The target was the nitrite reductase (NADH) small subunit from Actinomycetes.

Target sequence: MTQPALPTTPADGGSWVHVADLKDVGRRKRKQVEVGGCPIALFLVDDEVFAVDDTCIHQEKSLAKGTLLNGQVICPGHQWRFDPRTGEPQDQDGRLATYAVQVTEEGAVLVDPNPATPRVPTTAESAITSGGAS

Starting minibinder sequence: QRLLKILDKVISKKEDGVTEIYSGDPNSEDSDMLAIWFRDGKINGLAWDIRGYEASIPNASNKDFIKFLNDALSKSKDKEFRLVLKRLIKYLQ

Folding the sequences together gives this model.
Amino acid sequence: MTQPALPTTPADGGSWVHVADLKDVGRRKRKQVEVGGCPIALFLVDDEVFAVDDTCIHQEKSLAKGTLLNGQVICPGHQWRFDPRTGEPQDQDGRLATYAVQVTEEGAVLVDPNPATPRVPTTAESAITSGGAS
Amino acid sequence: QRLLKILDKVISKKEDGVTEIYSGDPNSEDSDMLAIWFRDGKINGLAWDIRGYEASIPNASNKDFIKFLNDALSKSKDKEFRLVLKRLIKYLQ
Repeated sequence: MTQPALPTTPADGGSWVHVADLKDVGRRKRKQVEVGGCPIALFLVDDEVFAVDDTCIHQEKSLAKGTLLNGQVICPGHQWRFDPRTGEPQDQDGRLATYAVQVTEEGAVLVDPNPATPRVPTTAESAITSGGAS
Repeated sequence: QRLLKILDKVISKKEDGVTEIYSGDPNSEDSDMLAIWFRDGKINGLAWDIRGYEASIPNASNKDFIKFLNDALSKSKDKEFRLVLKRLIKYLQ
């Protein structure tokens, strides 16, 4: 039994959706979930769960399929690094949306699908940029 | 040798994306990790987490990847994982 649907509430009360159980995130420290057709990546960093857009802003690769190293998500495509706490890429413009997360005492991971910070496209969407210095 | 078979499959398939190779349970903090990015049939990035030392290198020459992997060898103590690192170095030569 994974979750019941949670009622929608206003901004400070959140519109919480049960998307996962903590044991499923903590196993690999990451998990892809979906809310309303929108893929969201969960990351466990320093015992806290963070939620960002799962779709990389560069070439639409799934960030949940990337590598989590030293608290940073490295995209499986061109190794853009994102901070899962802020959604910000390390060396480029743009930003993944972030989502509020609540973890219940029973280990249910709840996400508010209204972004806490909005997605910002990168100006590099049409260009392939490796992580090398220019 | 289970990790060597995984590595050999990864480097023979060369599928775009990243593959992570773990010395043990991926959920254990004691497991070492090697990540290999492929793009267009070539390695275009590497990363490792070995005994808590973490490093990554984006797209680089095979010479630089080899130097990066020798650094990983200097930190690795797991016998089978060291064989993986050595096999990958040989592949890049």

Nothing was measured in the lab; all structures and binding effects were computational predictions.

## Mutant 1: Trp37→Phe

The Trp37→Phe mutant was predicted to bind about as well as the starting design, which remained the running best. On binder strand 2, Trp37 had rested against target Thr67, Ile74, Pro76 and Gln79 and hydrogen-bonded to the backbone of target Cys75. The mutant could not be placed reliably, but the tie suggested that another aromatic ring could cover this patch.

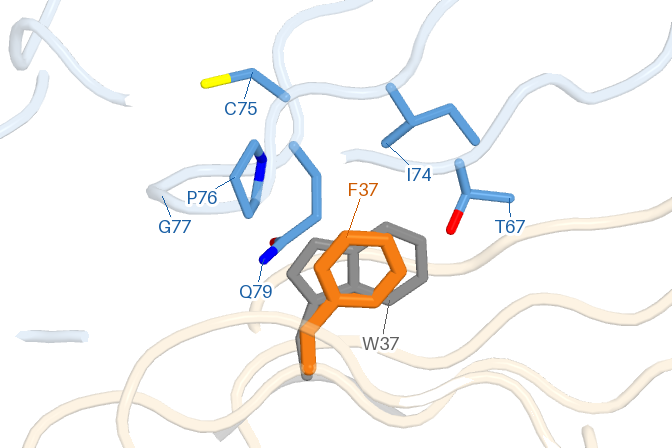
Trp37→Phe, with the old side chain in gray, the new one in orange, and target residues including Thr67, Ile74, Pro76 and Gln79 in blue. In every panel, a dashed line is a polar contact in that particular model; the text counts only contacts that most of the models share.

## Mutant 2: Pro58→Glu

For Pro58→Glu, the computed verdict was neutral, and the edit was left out. Pro58, on binder strand 4, had only grazed target Gln79. The glutamate's placement was uncertain, though such a peripheral position plausibly had little to lose.

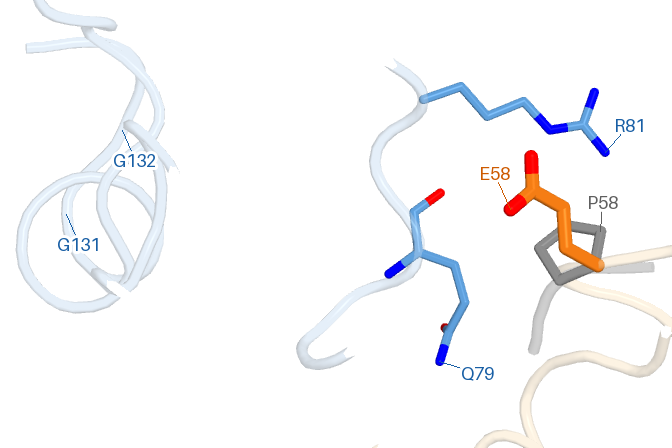
Pro58→Glu, shown with target Gln79 and Arg81.

## Mutant 3: Ser56→Phe

The Ser56→Phe mutant was a keeper: it was predicted to bind better and became the running best. Ser56, on binder strand 4, had hydrogen-bonded to target Arg81, whereas the phenylalanine lay against target Ile74, Gln79 and Arg81. Covering the isoleucine and the carbon-rich stems of the polar side chains probably outweighed the lost hydrogen bond. Elsewhere, binder Glu20 lost its salt bridge to target Arg28.

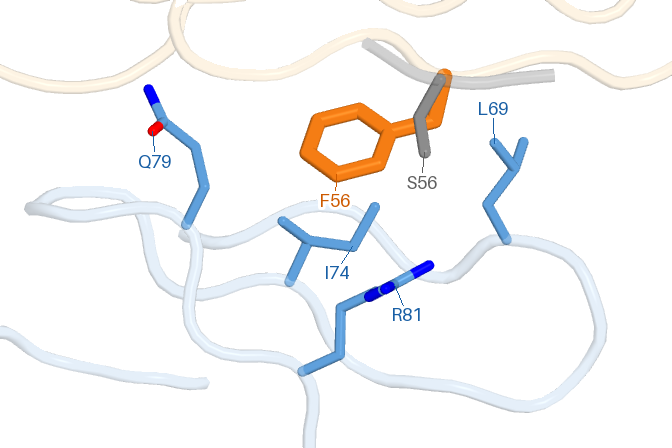
Ser56→Phe among target Leu69, Ile74, Gln79 and Arg81.

## Mutant 4: Trp37→Lys

Carrying Trp37→Lys, the modelled complex appeared far less stable than the running best, and the edit was dropped. No dependable structure emerged. A flexible, charged chain was presumably a poor substitute for the broad ring that had covered target Ile74 and Pro76, both nonpolar.

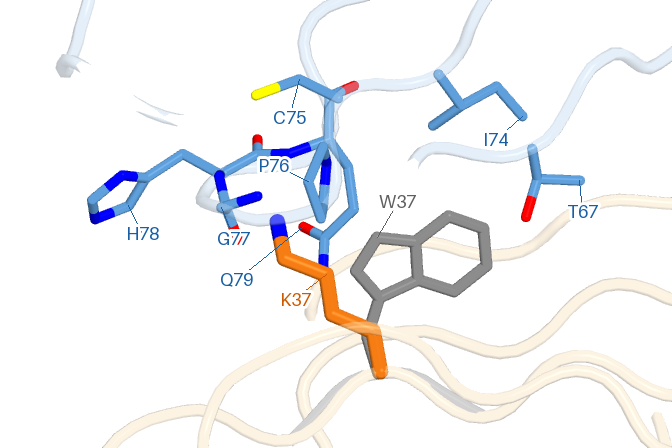
Trp37→Lys, laid onto the earlier design's pose, with target Thr67, Ile74, Pro76 and Gln79.

## Mutant 5: Trp37→Leu

Against the running best, the predicted binding of Trp37→Leu was judged far worse, so tryptophan stayed. The mutant's contacts could not be established. Leucine is nonpolar but smaller and branched, so the result suggested that the patch around target Pro76 needed a flat aromatic face, and that hydrophobicity alone was not enough.

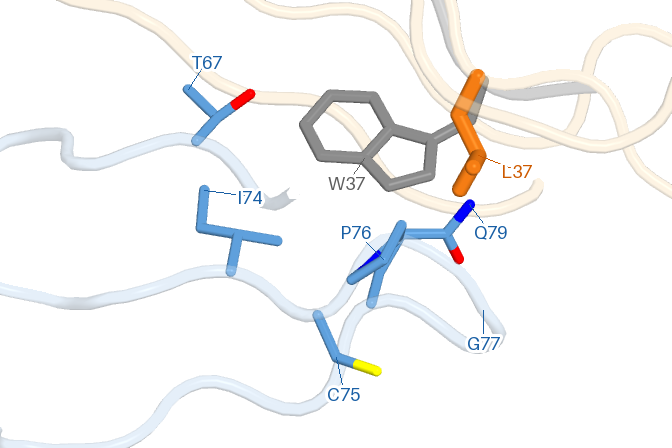
Trp37→Leu, superimposed on the earlier design's pose, with target Ile74, Cys75 and Pro76.

## Mutant 6: Val18→Trp

The Val18→Trp mutant was predicted to bind much more weakly and was discarded. Val18, on binder strand 1, had nestled against target Gly66 and Pro76. The prediction did not settle on an arrangement for the mutant, but a space that suited valine may have had no room for an indole ring.

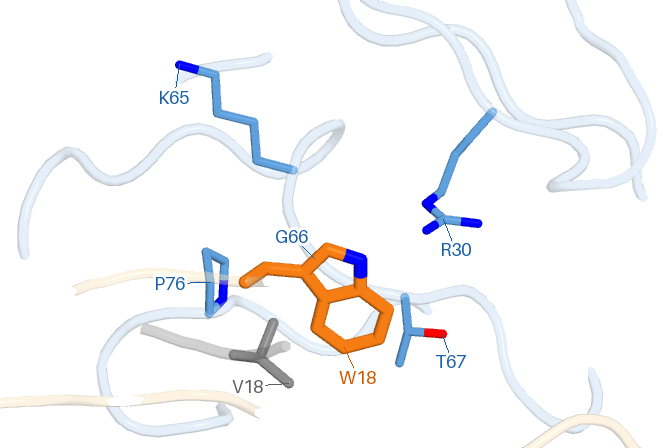
Val18→Trp beside target Lys65, Gly66, Thr67 and Pro76.

## Mutant 7: Ala47→Ser

The computed verdict on Ala47→Ser was a loss, and alanine was retained. Ala47, on binder strand 3, had lightly brushed target Leu69, while serine made no consistent contact with the target.

The binder also shifted. Its Trp37 took over the contact with target Gly66 from its Val18, and its Glu20 lost both packing and a hydrogen bond with target Thr67. The cost may therefore have come from disturbing other parts of the interface.

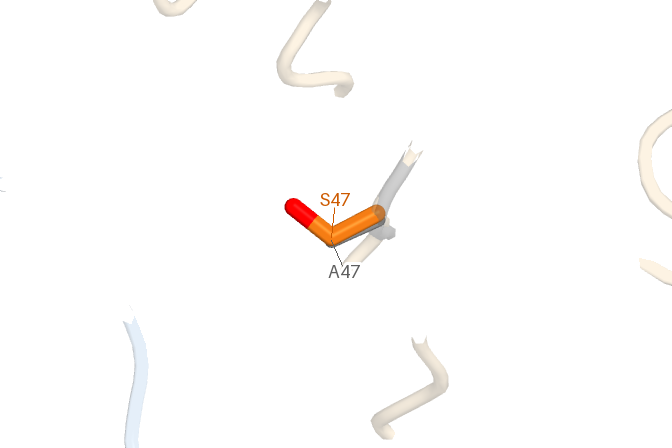
Ala47→Ser, with the old binder laid onto the new pose and no target residue near enough to draw.

## Mutant 8: Ala47→Met

The Ala47→Met mutant was one to drop, with weaker predicted binding. A longer nonpolar chain could in principle have reached further toward target Leu69, but no trustworthy structure was available to show where it went. Taken with the serine result, this suggested that binder position 47 needed to be both small and nonpolar.

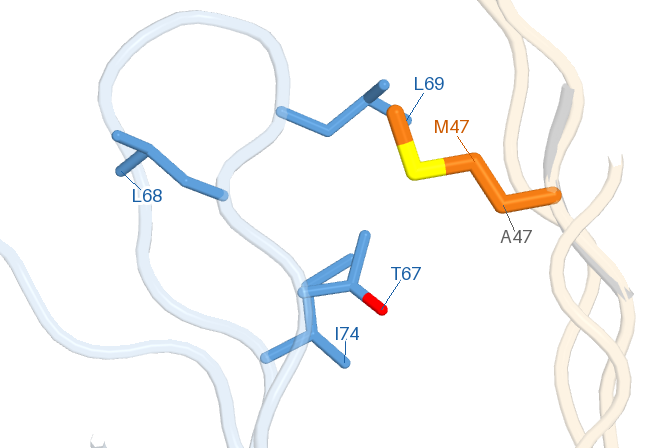
Ala47→Met, laid onto the earlier design's pose, with target Thr67, Leu68, Leu69 and Ile74.

## Mutant 9: Ala35→Leu

With Ala35→Leu, the computed complex appeared less stable than the running best, which stood unchanged. Ala35, on binder strand 2, had made only marginal contact with target Thr67. Leucine's position was unresolved; it may have crowded that threonine, against which binder Glu20 and Trp37 already rested.

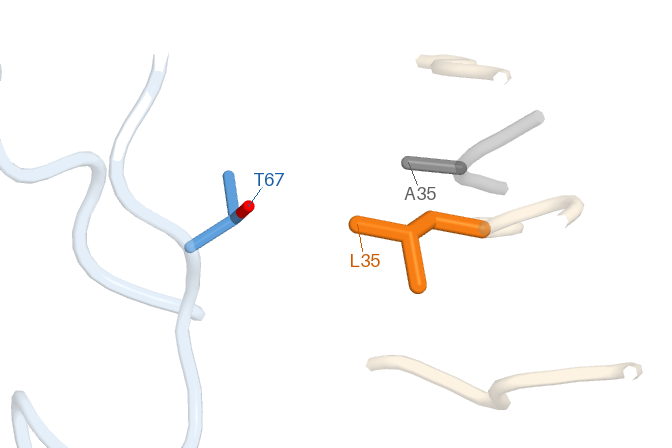
Ala35→Leu next to target Thr67.

## Mutant 10: Val18→Ile

Compared with the running best, Val18→Ile was judged worse in predicted binding and was set aside. Isoleucine keeps valine's branching and adds just one carbon. Although the new contacts were uncertain, the losses with both isoleucine and tryptophan pointed to a tight size limit beside target Gly66 and Pro76.

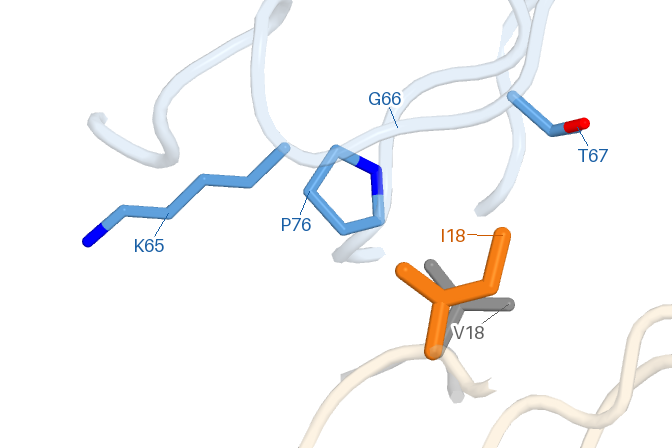
Val18→Ile with target Lys65, Gly66, Thr67 and Pro76.

## Mutant 11: Phe56→Thr

The Phe56→Thr mutant was expected to bind far worse, so phenylalanine was kept. The edit removed the ring that had spanned target Ile74, Gln79 and Arg81, and it left no well-defined binding geometry. A short, polar side chain probably could not cover the same surface.

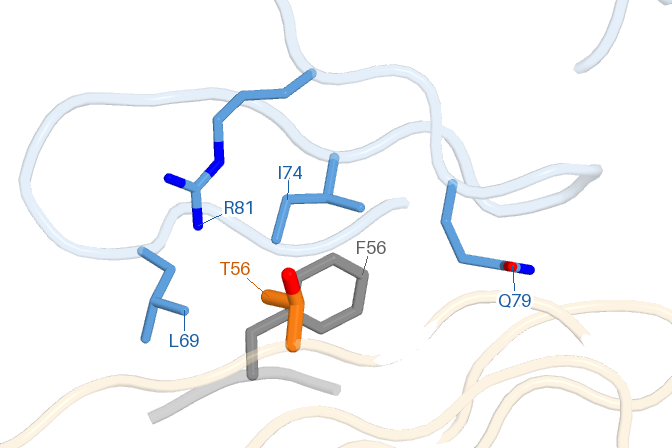
Phe56→Thr among target Leu69, Ile74, Gln79 and Arg81.

## Mutant 12: Glu20→Tyr

For Glu20→Tyr, the predicted verdict was a loss, and the edit went no further. Glu20, on binder strand 1, had formed a salt bridge with target Arg30 while touching and hydrogen-bonding to target Thr67. Tyrosine could not be located with confidence, but it lacks the negative charge that probably suited this arginine-rich part of the target.

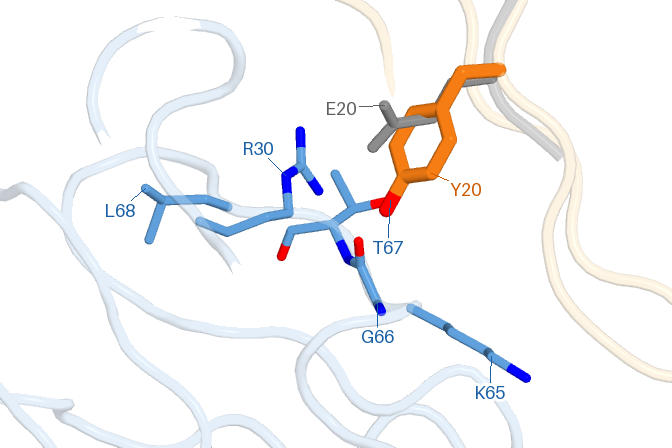
Glu20→Tyr, superimposed on the earlier design's pose, with target Arg30, Lys65 and Thr67.

## Mutant 13: Trp37→Tyr

The Trp37→Tyr mutant was a drop, as it was predicted to bind worse. Its contacts were undetermined, but the loss was milder than with lysine or leucine, consistent with a preference for aromatic rings over target Ile74 and Pro76. Tyrosine's hydroxyl may have been awkward to bury there. Phenylalanine's tie came before Ser56→Phe was adopted, however, so those two rings were not directly comparable.

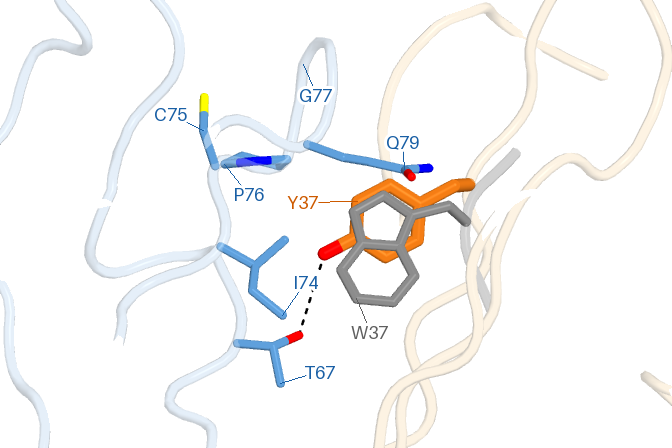
Trp37→Tyr beside target Thr67, Ile74, Pro76 and Gln79.

## Mutant 14: Arg39→His

Carrying Arg39→His, the modelled complex appeared about as stable as the running best, and the edit was not adopted. Arg39, on binder strand 2, had leaned on target His78 and hydrogen-bonded to it, whereas the new histidine scarcely reached it. Losing those interactions at no clear cost implied that they had contributed little.

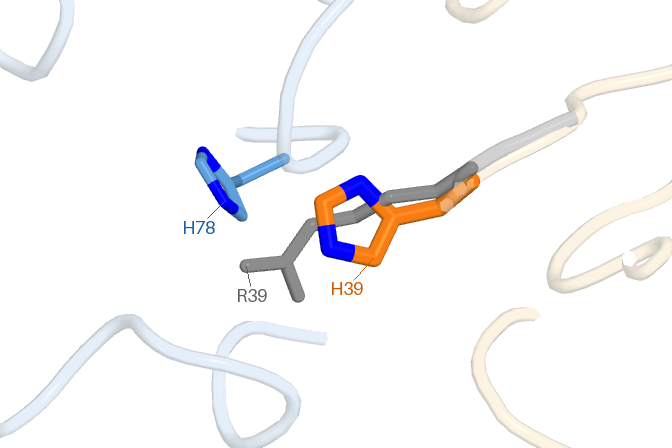
Arg39→His next to target His78.

## Mutant 15: Pro26→Trp

The predicted binding of Pro26→Trp was judged roughly equivalent to that of the running best, so proline stayed. In a binder loop, Pro26 had sat against target Arg28. Tryptophan spread across target Gly26, Arg27, Arg28 and Lys29 and hydrogen-bonded to the backbone of target Arg27. Meanwhile, binder Asn27 lost its hydrogen bond to the backbone of target Arg28, which may have offset the wider contact.

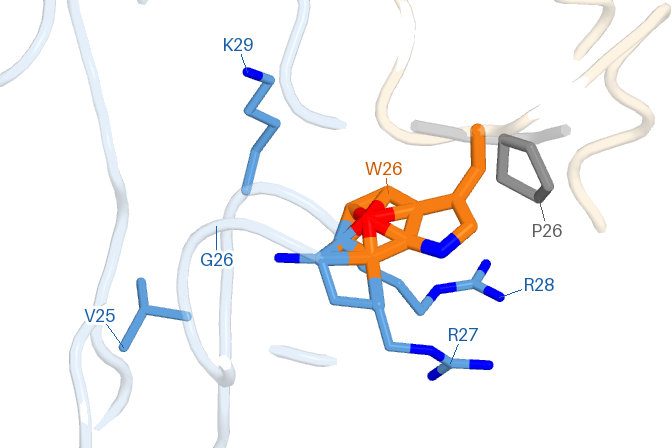
Pro26→Trp alongside target Gly26, Arg27, Arg28 and Lys29.

## Mutant 16: Phe56→Glu

The Phe56→Glu mutant was predicted to bind less well and was rejected. Glutamate could in principle have paired with target Arg81, but the structure was too uncertain to tell. As with threonine, a polar replacement apparently failed to make up for the ring's packing against target Ile74 and its neighbours.

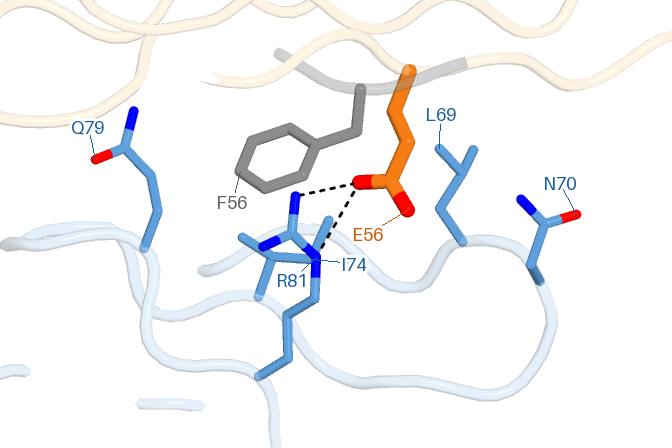
Phe56→Glu with target Leu69, Ile74, Gln79 and Arg81.

## Mutant 17: Gly17→Gln

Gly17→Gln drew a neutral computed verdict and was not carried forward. At this binder loop position, glycine and glutamine alike only skimmed target Pro76. New hydrogen bonds joined the backbone of binder Asp16 to target Lys61, and the backbone of binder Val18 to that of target Pro76. The contacts did not explain why no gain followed.

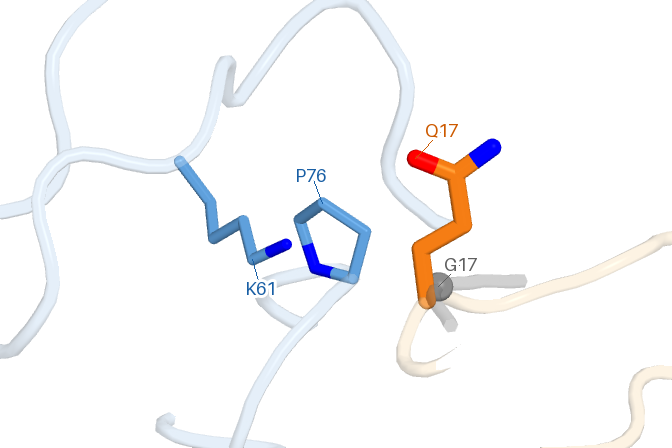
Gly17→Gln with target Lys61 and Pro76.

## Mutant 18: Glu54→Tyr

The Glu54→Tyr mutant was a keeper, with far better predicted binding, and the edit joined Ser56→Phe in the running best. On binder strand 4, Glu54 had lain against target Leu69 and Asn70 and hydrogen-bonded to the latter's backbone. Tyrosine kept that packing and bonded to the asparagine's side chain instead.

Binder Asp49 also came to rest on target Leu69, and binder Asn27 gained a hydrogen bond to the backbone of target Gly26. An aromatic ring probably suited the leucine better than a charged group had, while its hydroxyl still offered a polar partner.

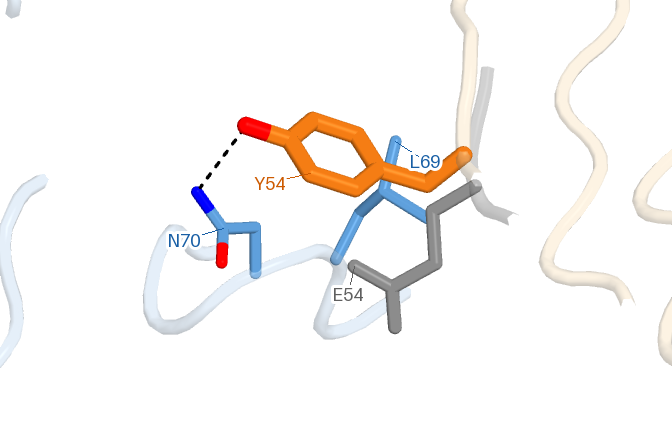
Glu54→Tyr beside target Leu69 and Asn70.

## Mutant 19: Asn27→Ser

With Asn27→Ser, the modelled complex appeared more stable than the running best and replaced it. Asn27, in a binder loop, had touched target Arg27 and hydrogen-bonded to the backbones of target Gly26 and Arg27. Serine stayed against target Arg27, but the hydrogen bonding now ran from backbone to backbone. The smaller side chain may have let the main chains meet more comfortably.

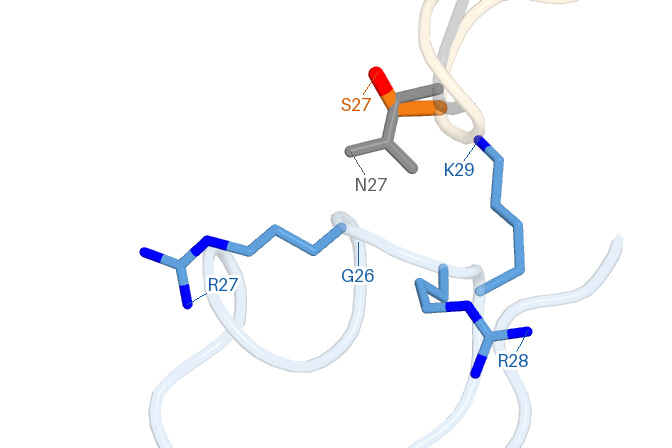
Asn27→Ser alongside target Gly26, Arg27, Arg28 and Lys29.

## The overall best

The best design carried Ser56→Phe, Glu54→Tyr and Asn27→Ser. It was predicted to bind far better than the starting design, and its interface was modelled with confidence.

Final sequence: QRLLKILDKVISKKEDGVTEIYSGDPSSEDSDMLAIWFRDGKINGLAWDIRGYYAFIPNASNKDFIKFLNDALSKSKDKEFRLVLKRLIKYLQ

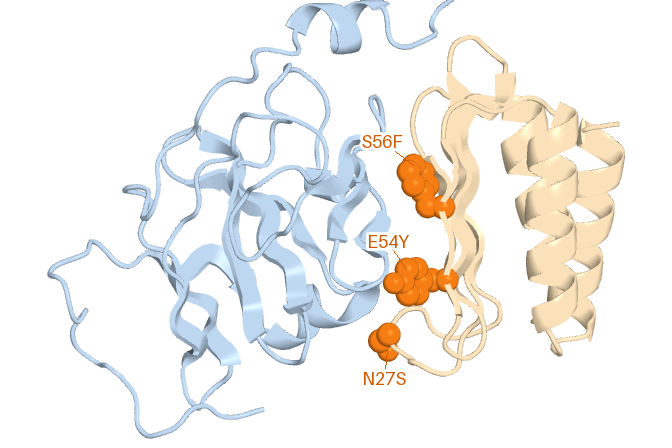
The whole final complex, with the target in pale blue, the binder in pale orange and the side chains that differ from the start as orange spheres.

## What the predictions favored

The predictions favored aromatic side chains on the binder's strands, covering target Leu69, Ile74 and Pro76. Binder position 54 did well with tyrosine, which combined packing on target Leu69 with a hydrogen bond to target Asn70. Position 56 preferred phenylalanine over target Ile74, Gln79 and Arg81. Position 37 suited tryptophan, although phenylalanine tied with it in the starting design.

Around these rings, the favored binder kept glutamate at position 20, which in the final model formed salt bridges with target Arg28 and Arg30 and a hydrogen bond with target Thr67. Serine was preferred to asparagine at binder position 27, and small nonpolar residues did best at Val18, Ala35 and Ala47. Binder Asn44 and Asp49 contacted target Gln79 and Leu69 respectively, but were never varied. The edits tried at binder positions 17, 26, 39 and 58 made little difference, even where they added contacts.

The predictions argued against extra bulk at binder positions 18, 35 and 47, a polar residue at 47 or 56, and tyrosine in place of the acid at 20. At position 37 they disfavored tyrosine and, much more strongly, the non-aromatic leucine and lysine.